The target is an acyl-CoA-binding protein from Comamonadaceae.

Target sequence: MSDLNTAFEAAKEAALNMSERPDNQTLLKLYGLYKQGAHGDNNEPKPGFTDFVASAKWNAWNQCKGMAQDDAKQQYIDMIQELL

Starting nanobody, numbered sequentially along its chain: QVQLVESGGGVVQTGDSLMLSCTVSGHTSSVKATGWFRQTPRKQREFVAAIDASGVLTIYGNSVKGRFTVSRDNAKNMVYLRMNSLKPEDTAVYFCAVALKLSIGLRRENKYDYWGQGTQVTVSS

Structure prediction before any mutation:
Amino acid sequence: MSDLNTAFEAAKEAALNMSERPDNQTLLKLYGLYKQGAHGDNNEPKPGFTDFVASAKWNAWNQCKGMAQDDAKQQYIDMIQELL
Amino acid sequence: QVQLVESGGGVVQTGDSLMLSCTVSGHTSSVKATGWFRQTPRKQREFVAAIDASGVLTIYGNSVKGRFTVSRDNAKNMVYLRMNSLKPEDTAVYFCAVALKLSIGLRRENKYDYWGQGTQVTVSS
Repeated sequence: MSDLNTAFEAAKEAALNMSERPDNQTLLKLYGLYKQGAHGDNNEPKPGFTDFVASAKWNAWNQCKGMAQDDAKQQYIDMIQELL
Repeated sequence: QVQLVESGGGVVQTGDSLMLSCTVSGHTSSVKATGWFRQTPRKQREFVAAIDASGVLTIYGNSVKGRFTVSRDNAKNMVYLRMNSLKPEDTAVYFCAVALKLSIGLRRENKYDYWGQGTQVTVSS
């Protein structure tokens, strides 16, 4: 496992185990960066507009479209380290 | 119960390097993060650095970023603070501390559950 991938997994584990939660905007940004880093561009169909949570998550991932996976991983790691 | 012992303090000259060690014992599997803080008589305790249990995530106080490095050896249950380019302003009692929860605000001392007794670092001009 590369050093970047090791750090990305550690940052994900830290996020899952935090005892306090960031605000919703921060959580959505983390979600988008995580999905972009792990999976690449969002190619999922947009959820129905009445599914507000699903739409917010889809939009957060979609805002990362075009970002290289390694860049998204690094931004995710940096953001987790700032929150600690 | 977790016990912490700092070592490596002493008197050094401006520009020197020094490495502090924190030996962690007891129920070490519950430790999620280890931090370093420092205290001078005139100021509140200042955050220096912290490292998570995996040794991968590190954070630093603004006054020491670029000069100090935190690291850990999990096989030995030790956490290290390597201090380079020391200045008289770095003179303080240095404490290590452990948090049993990984949480927002690990730069704040109230997030840490167990503390060492401290080791004195004195930097002469």

All structures and changes in binding described here are computed predictions, not measurements.

Once G105A is made in CDR3, the binder is expected to grip the target more loosely than the starting design does. Glycine forms a backbone-to-backbone hydrogen bond with target L83. Alanine keeps that bond, and binder I104 even gains contact with the same leucine, so the contacts do not explain the loss. The starting design remains the current lead.

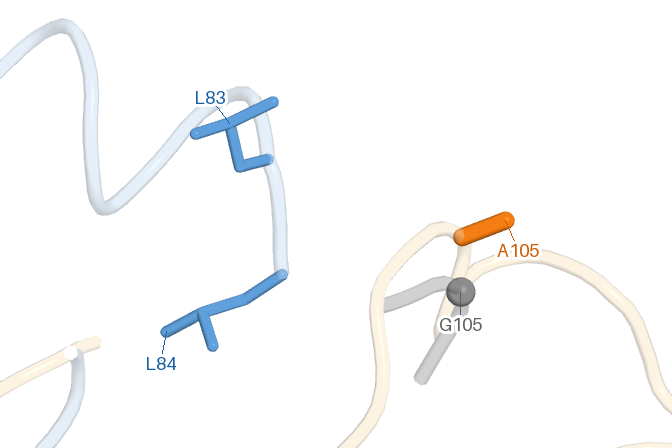
G105A beside target L83 and L84, with the old side chain in gray, the new one in orange and target residues in blue. In every panel, a dashed line is a polar contact in that particular model; the text counts only contacts that most of the models share.

As a variant of the current lead, the CDR2 mutant S54R is predicted to be an equally effective binder. Serine only grazes target A10, whereas arginine reaches target T6 and forms a salt bridge with E13. Binder L102 also gains contacts, but binder L57, I59 and K101 lose theirs with target A11, Q81 and S19, respectively. The gains and losses may cancel, and the mutation is not kept.

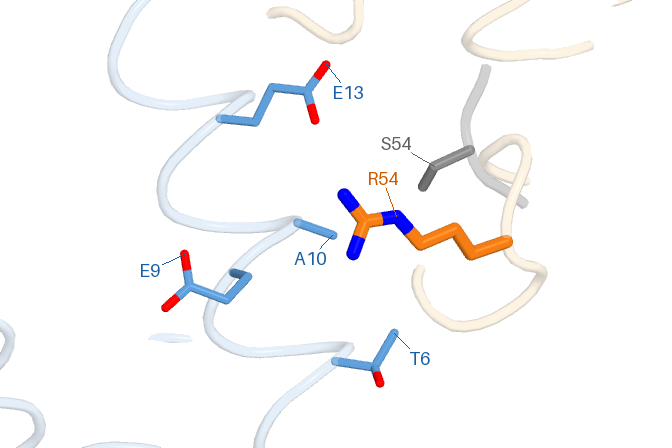
S54R with target T6, E9, A10 and E13.

As for L102N in CDR3, the binder ends up binding worse in the prediction. Leucine rests against target A14 and L84 while its backbone pairs with that of target S19. Asparagine preserves the pairing and adds hydrogen bonds to target N17 and S19, but gives up the nonpolar contacts. Polar groups must shed water to bond at an interface, so the new bonds probably cannot repay the lost hydrophobic packing. Leucine stays.

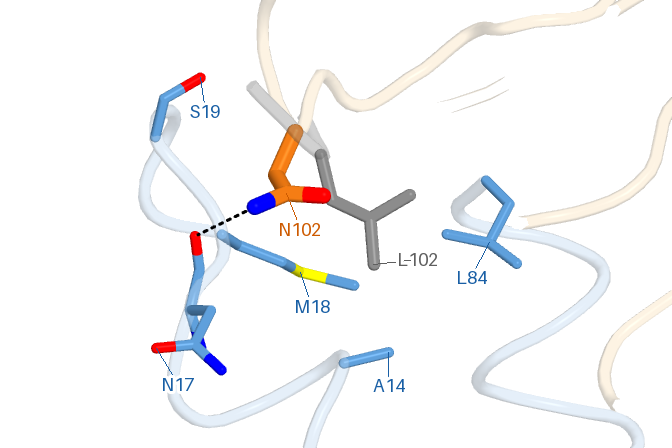
L102N among target A14, N17, M18, S19 and L84.

The computed verdict on the CDR3 mutant I104Y is that it is inconsequential. Isoleucine lies against E20 and P22 in a target loop. Tyrosine keeps both and extends to target M18 and L83, while binder L102 also picks up target M18. The site seems to have room for a ring, but touching more residues brings no clear benefit, and the lead is unchanged.

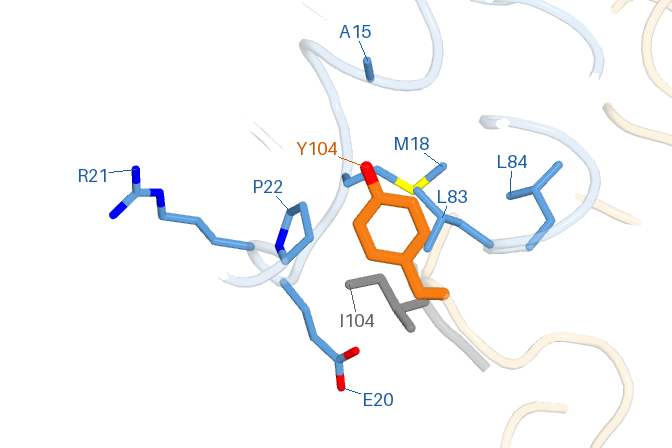
I104Y with target M18, E20, P22 and L83.

Here is the call for L57F/I104G, in CDR2 and CDR3: predicted binding is sharply down. Phenylalanine retains leucine's contacts with target A10, A11 and Q81 and adds I77, I80 and L84. Glycine, however, loses isoleucine's packing against target E20 and P22. Binder G105 also loses its bond to target L83, and binder I59 and L106 part from target Q81 and L84. A loosened CDR3 is a plausible cause, although neither mutation is tested alone. Both are discarded.

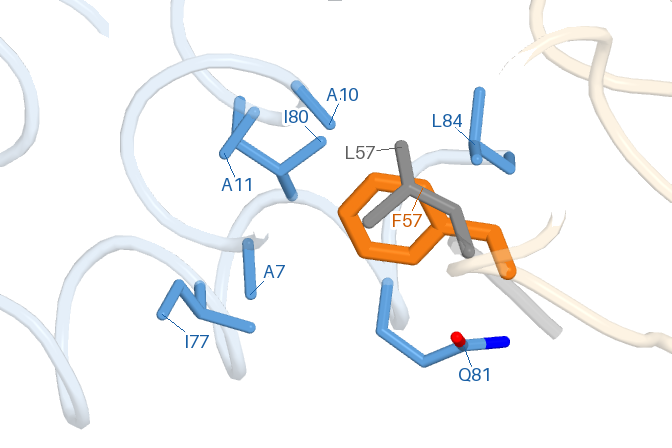
L57F facing target A10, A11, I77, I80, Q81 and L84.

In the presence of S103P/K111L, both in CDR3, modelled binding appears greatly diminished. In the lead, binder S103 brushes target S19 and L84, and binder K111 forms a salt bridge with target E20. The mutant cannot be placed reliably on the target, so its contacts are unknown. Proline restricts the backbone and leucine removes a positive charge; either or both could be responsible. Neither is carried forward.

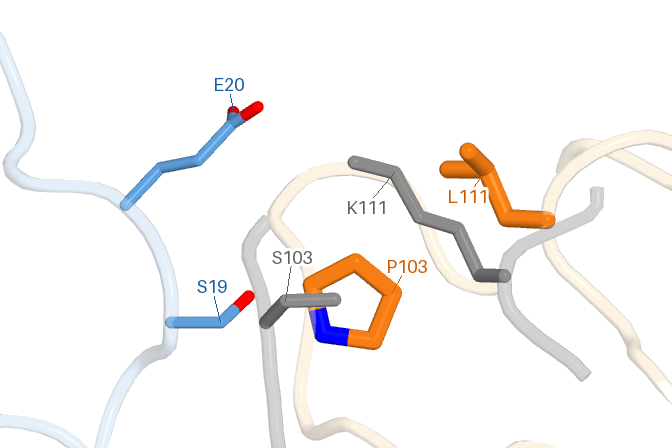
The sites of S103P/K111L with target S19 and E20.

With I104N made, the binder is predicted to hold the target more loosely than the current lead does. Asparagine still touches target E20 and hydrogen-bonds to its backbone, but isoleucine's contact with target P22 disappears, as does the bond between binder G105 and target L83. A small polar amide is probably a poor partner for the nonpolar proline ring. The mutation is dropped.

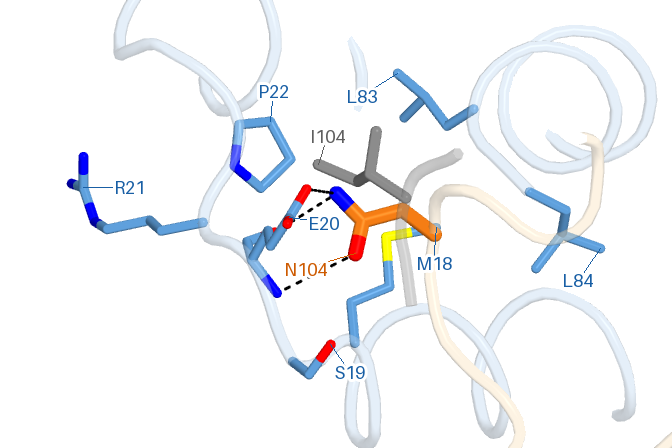
I104N beside the target loop from M18 to P22, with L83 and L84.

As a variant of the current lead, G105T is a weaker binder in the computation. The backbone hydrogen bond that glycine makes with target L83 is gone, and threonine only skims target E20, L83 and L84. Threonine branches close to the backbone and may favor a loop shape less suited to that bond. Glycine is retained.

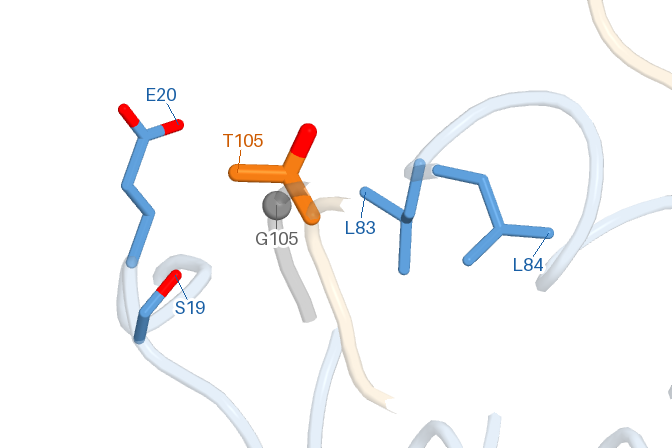
G105T with target S19, E20, L83 and L84, the old binder overlaid on the new pose.

As for T58L/R107K, in CDR2 and CDR3, predicted binding ends up worse. Binder position 58 bonds to target Q81 through its backbone, with either side chain. Binder R107 hydrogen-bonds to the backbone of target E82 and L84, whereas lysine hardly reaches L84. Elsewhere, binder S103 gains a bond to target S19, and binder I59 loses target Q81. Lysine keeps the charge without reproducing arginine's bonds, but the loss cannot be assigned to one mutation. The lead stands.

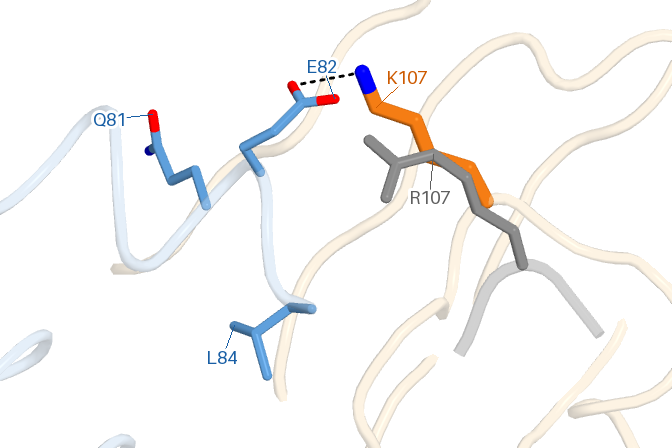
R107K near target Q81, E82 and L84.

For the I104M mutant, the predicted verdict is beneficial. Where isoleucine contacts target E20 and P22, methionine lies against P22 and L83. Its flexible, unbranched side chain may fit more comfortably between these nonpolar residues, linking the target's loop to its last helix. Tyrosine also reaches both without benefit, which suggests that fit matters more than reach. I104M becomes the current lead.

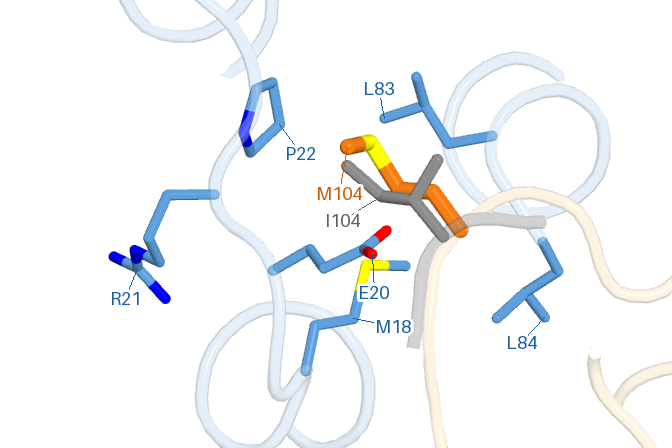
I104M with target M18, E20, P22 and L83.

The call for L106W in CDR3 is that computed binding is far down. In the current lead, leucine rests on L84, the target's last residue, and shares a backbone hydrogen bond with it. Tryptophan keeps the contact but loses the bond, while binder L102 leaves target L84 and touches N17. The bulky ring may disturb the way the rest of CDR3 sits. It is not adopted.

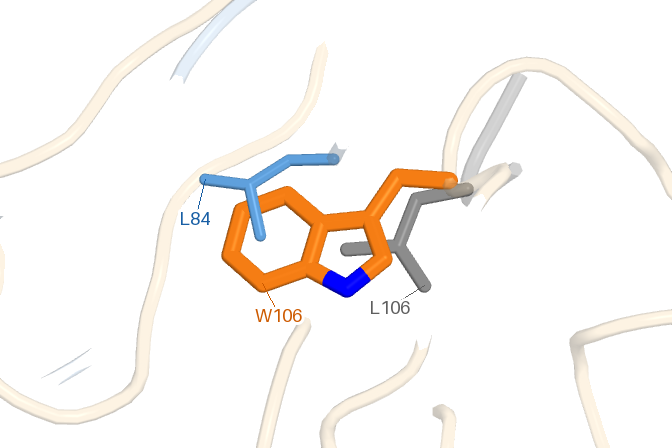
L106W beside target L84.

In the presence of G105H, binding appears unaffected in the prediction. Histidine makes the same backbone bond to target L83 as glycine, and no other contact changes. Since this large residue is tolerated where alanine is not, simple crowding cannot account for the behavior of this position. The lead keeps its glycine.

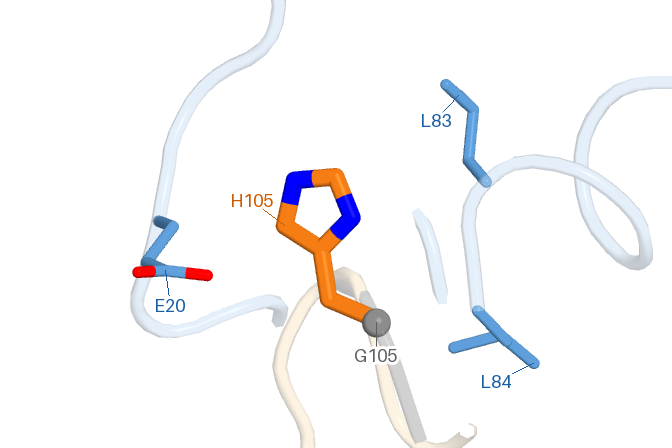
G105H with target E20, L83 and L84.

Once K101R is made in CDR3, the binder is expected to grip about as tightly as the current lead does. Lysine makes only glancing contact with target S19 in this lead, and so does arginine. Exchanging one long, positive side chain for another seems to matter little at the edge of the interface, and lysine remains.

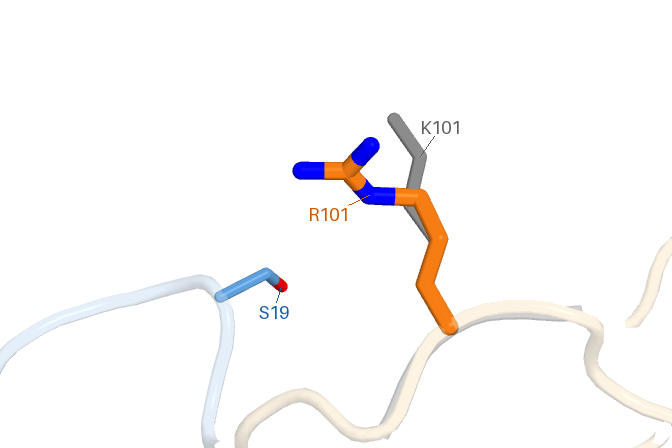
K101R near target S19.

As a variant of the current lead, G105P is predicted to be a much weaker binder. No trustworthy bound arrangement emerges, so any explanation rests on chemistry. Proline lacks a backbone amide hydrogen and has few conformations available, and either property could be incompatible with the bond that glycine makes to target L83. The mutation is rejected.

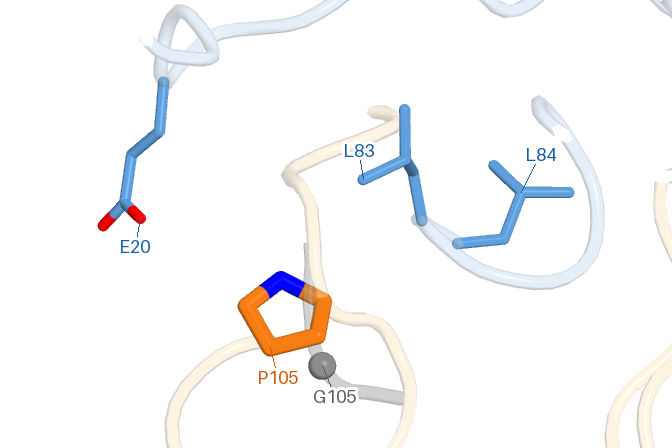
The site of G105P with target E20, L83 and L84.

As for G105S, the modelled binder ends up binding worse. Serine preserves the backbone bond with target L83, so the contacts offer no reason for the decline. Glycine may permit a backbone shape that many residues adopt less easily, although the tolerance of histidine leaves that explanation incomplete. The lead is unchanged.

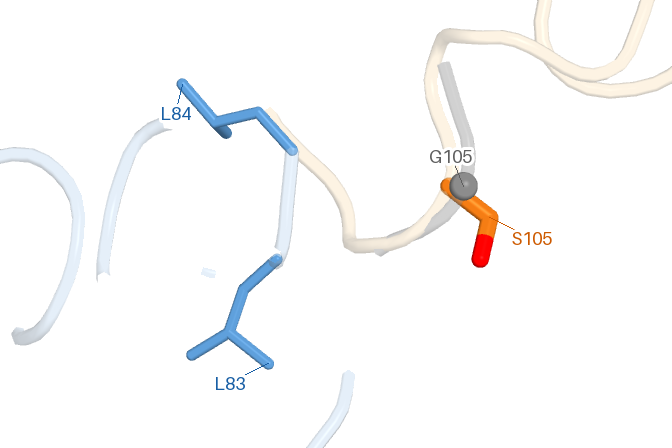
G105S beside target L83 and L84.

The computed verdict on the CDR3 mutant S103H is that it is beneficial. In the current lead, serine simply lies against target E20. Histidine keeps that contact and hydrogen-bonds to both target S19 and E20, while binder M104 trades target L83 for M18. The imidazole ring reaches farther than serine and can donate or accept hydrogen bonds, which probably suits this polar stretch of loop. S103H joins I104M in the current lead.

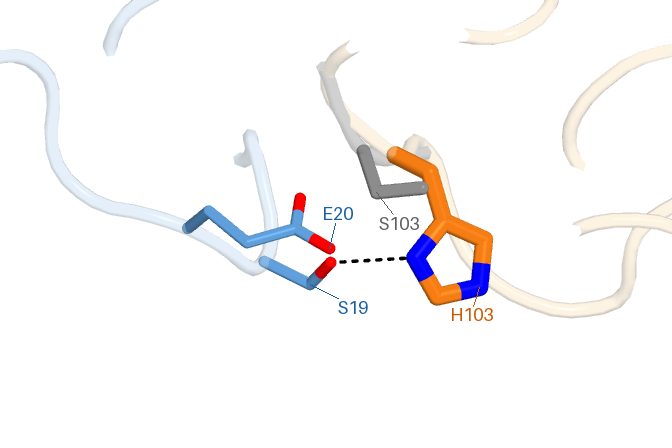
S103H with target S19 and E20.

Here is the call for L106W, now on the S103H/I104M lead: predicted binding is steeply down. Both leucine and tryptophan touch target L84, and this time tryptophan gains a backbone bond to it. Binder M104 regains target L83, and binder L102 again meets target N17. However, binder H103 loses its bond to target E20, and binder I59 and K101 lose target L84 and S19. Tryptophan fares badly with or without the backbone bond, so disturbance of its neighbors is the likelier cause. Leucine stays.

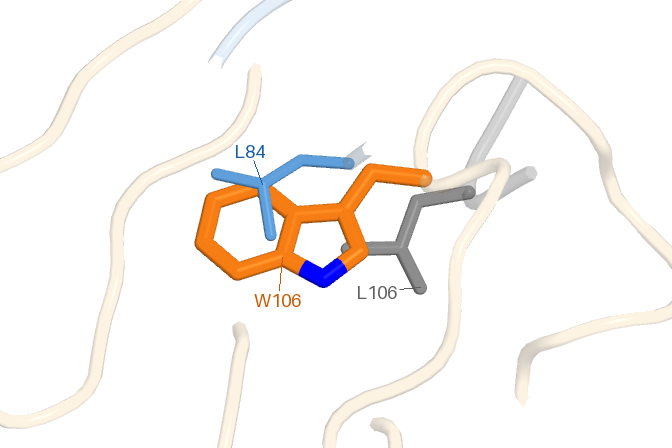
L106W with target L84.

In the presence of V56Y/R107N, in CDR2 and CDR3, modelled binding appears enhanced. Tyrosine covers the same target residues as valine, T6, A7 and A10, whose small side chains may offer a good platform for a ring. Asparagine gives up arginine's bonds to the backbone of target E82 and L84 and makes no lasting contact.

The surrounding residues also adjust. Binder L57 exchanges target A10 for Q81, which binder I59 releases, and binder M104 exchanges target M18 for L83 as binder L102 takes up target M18. Neither mutation can be credited alone, and both enter the current lead.

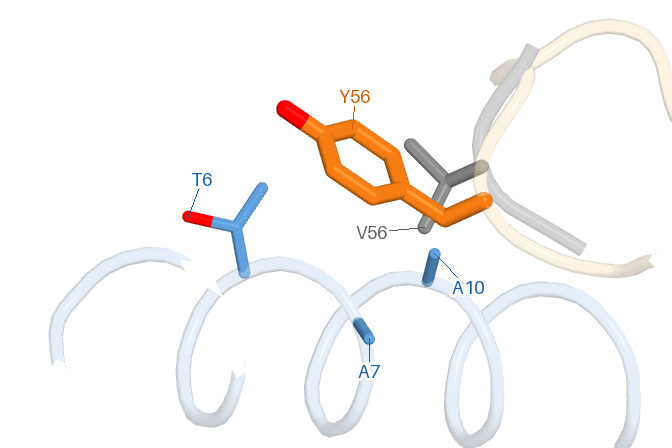
V56Y against target T6, A7 and A10.

Once M104L is made, the binder is predicted to grip more loosely than the current lead does. Methionine here touches target E20, P22 and L83, and its backbone bonds to E20. Leucine keeps all of this except P22 and adds target M18, while binder L102 loses target M18 and gains a backbone bond to S19. The two side chains are both hydrophobic, so shape is the likely difference, with leucine failing to meet the proline. Methionine is kept.

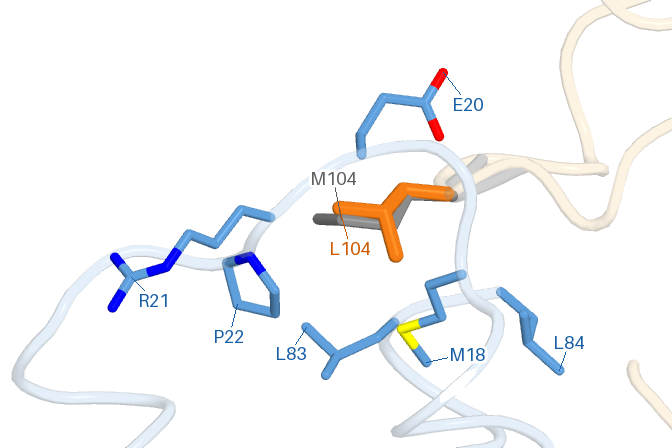
M104L with target M18, E20, P22 and L83.

The best design overall is V56Y/S103H/I104M/R107N, which is predicted to bind far better than the starting nanobody.

Final sequence: QVQLVESGGGVVQTGDSLMLSCTVSGHTSSVKATGWFRQTPRKQREFVAAIDASGYLTIYGNSVKGRFTVSRDNAKNMVYLRMNSLKPEDTAVYFCAVALKLHMGLNRENKYDYWGQGTQVTVSS

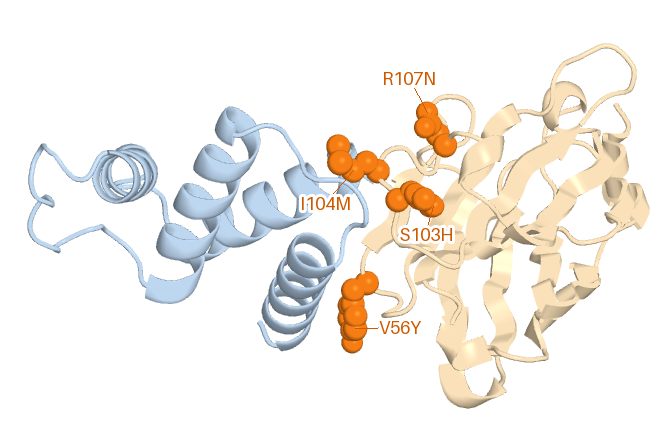
The whole final complex, with the target in pale blue, the binder in pale orange and the side chains that differ from the start as orange spheres.

The predictions favor a binder whose CDR3 spans the target's M18 to P22 loop and its terminal L83 and L84. Binder position 102 does better with hydrophobic leucine, against target A14, M18 and L84, than with asparagine. Position 103 benefits from histidine, which hydrogen-bonds to target S19 and E20. Position 104 does best with methionine against target P22 and L83, and every mutant at that position that loses P22 fares worse. Backbone bonds from binder L102 to target S19 and from binder G105 to target L83 frame this segment, while binder K111 pairs with target E20.

CDR2 covers the neighboring helices. Binder Y56 lies over target T6, A7 and A10, the nonpolar binder residues L57 and I59 meet target L84, and the backbone of binder T58 bonds to target Q81. Tyrosine at 56 is supported only together with asparagine at 107, and arginine at 54 or 101 brings no predicted gain.

The predictions argue against tryptophan at binder position 106, asparagine or leucine at 104, and alanine, serine, threonine or especially proline at 105, where histidine alone of the residues tried matches glycine. They also disfavor T58L/R107K and, more strongly, L57F/I104G and S103P/K111L. Overall, they favor well-fitted nonpolar side chains around target P22, L83 and L84, with hydrogen bonds added where they do not cost that packing.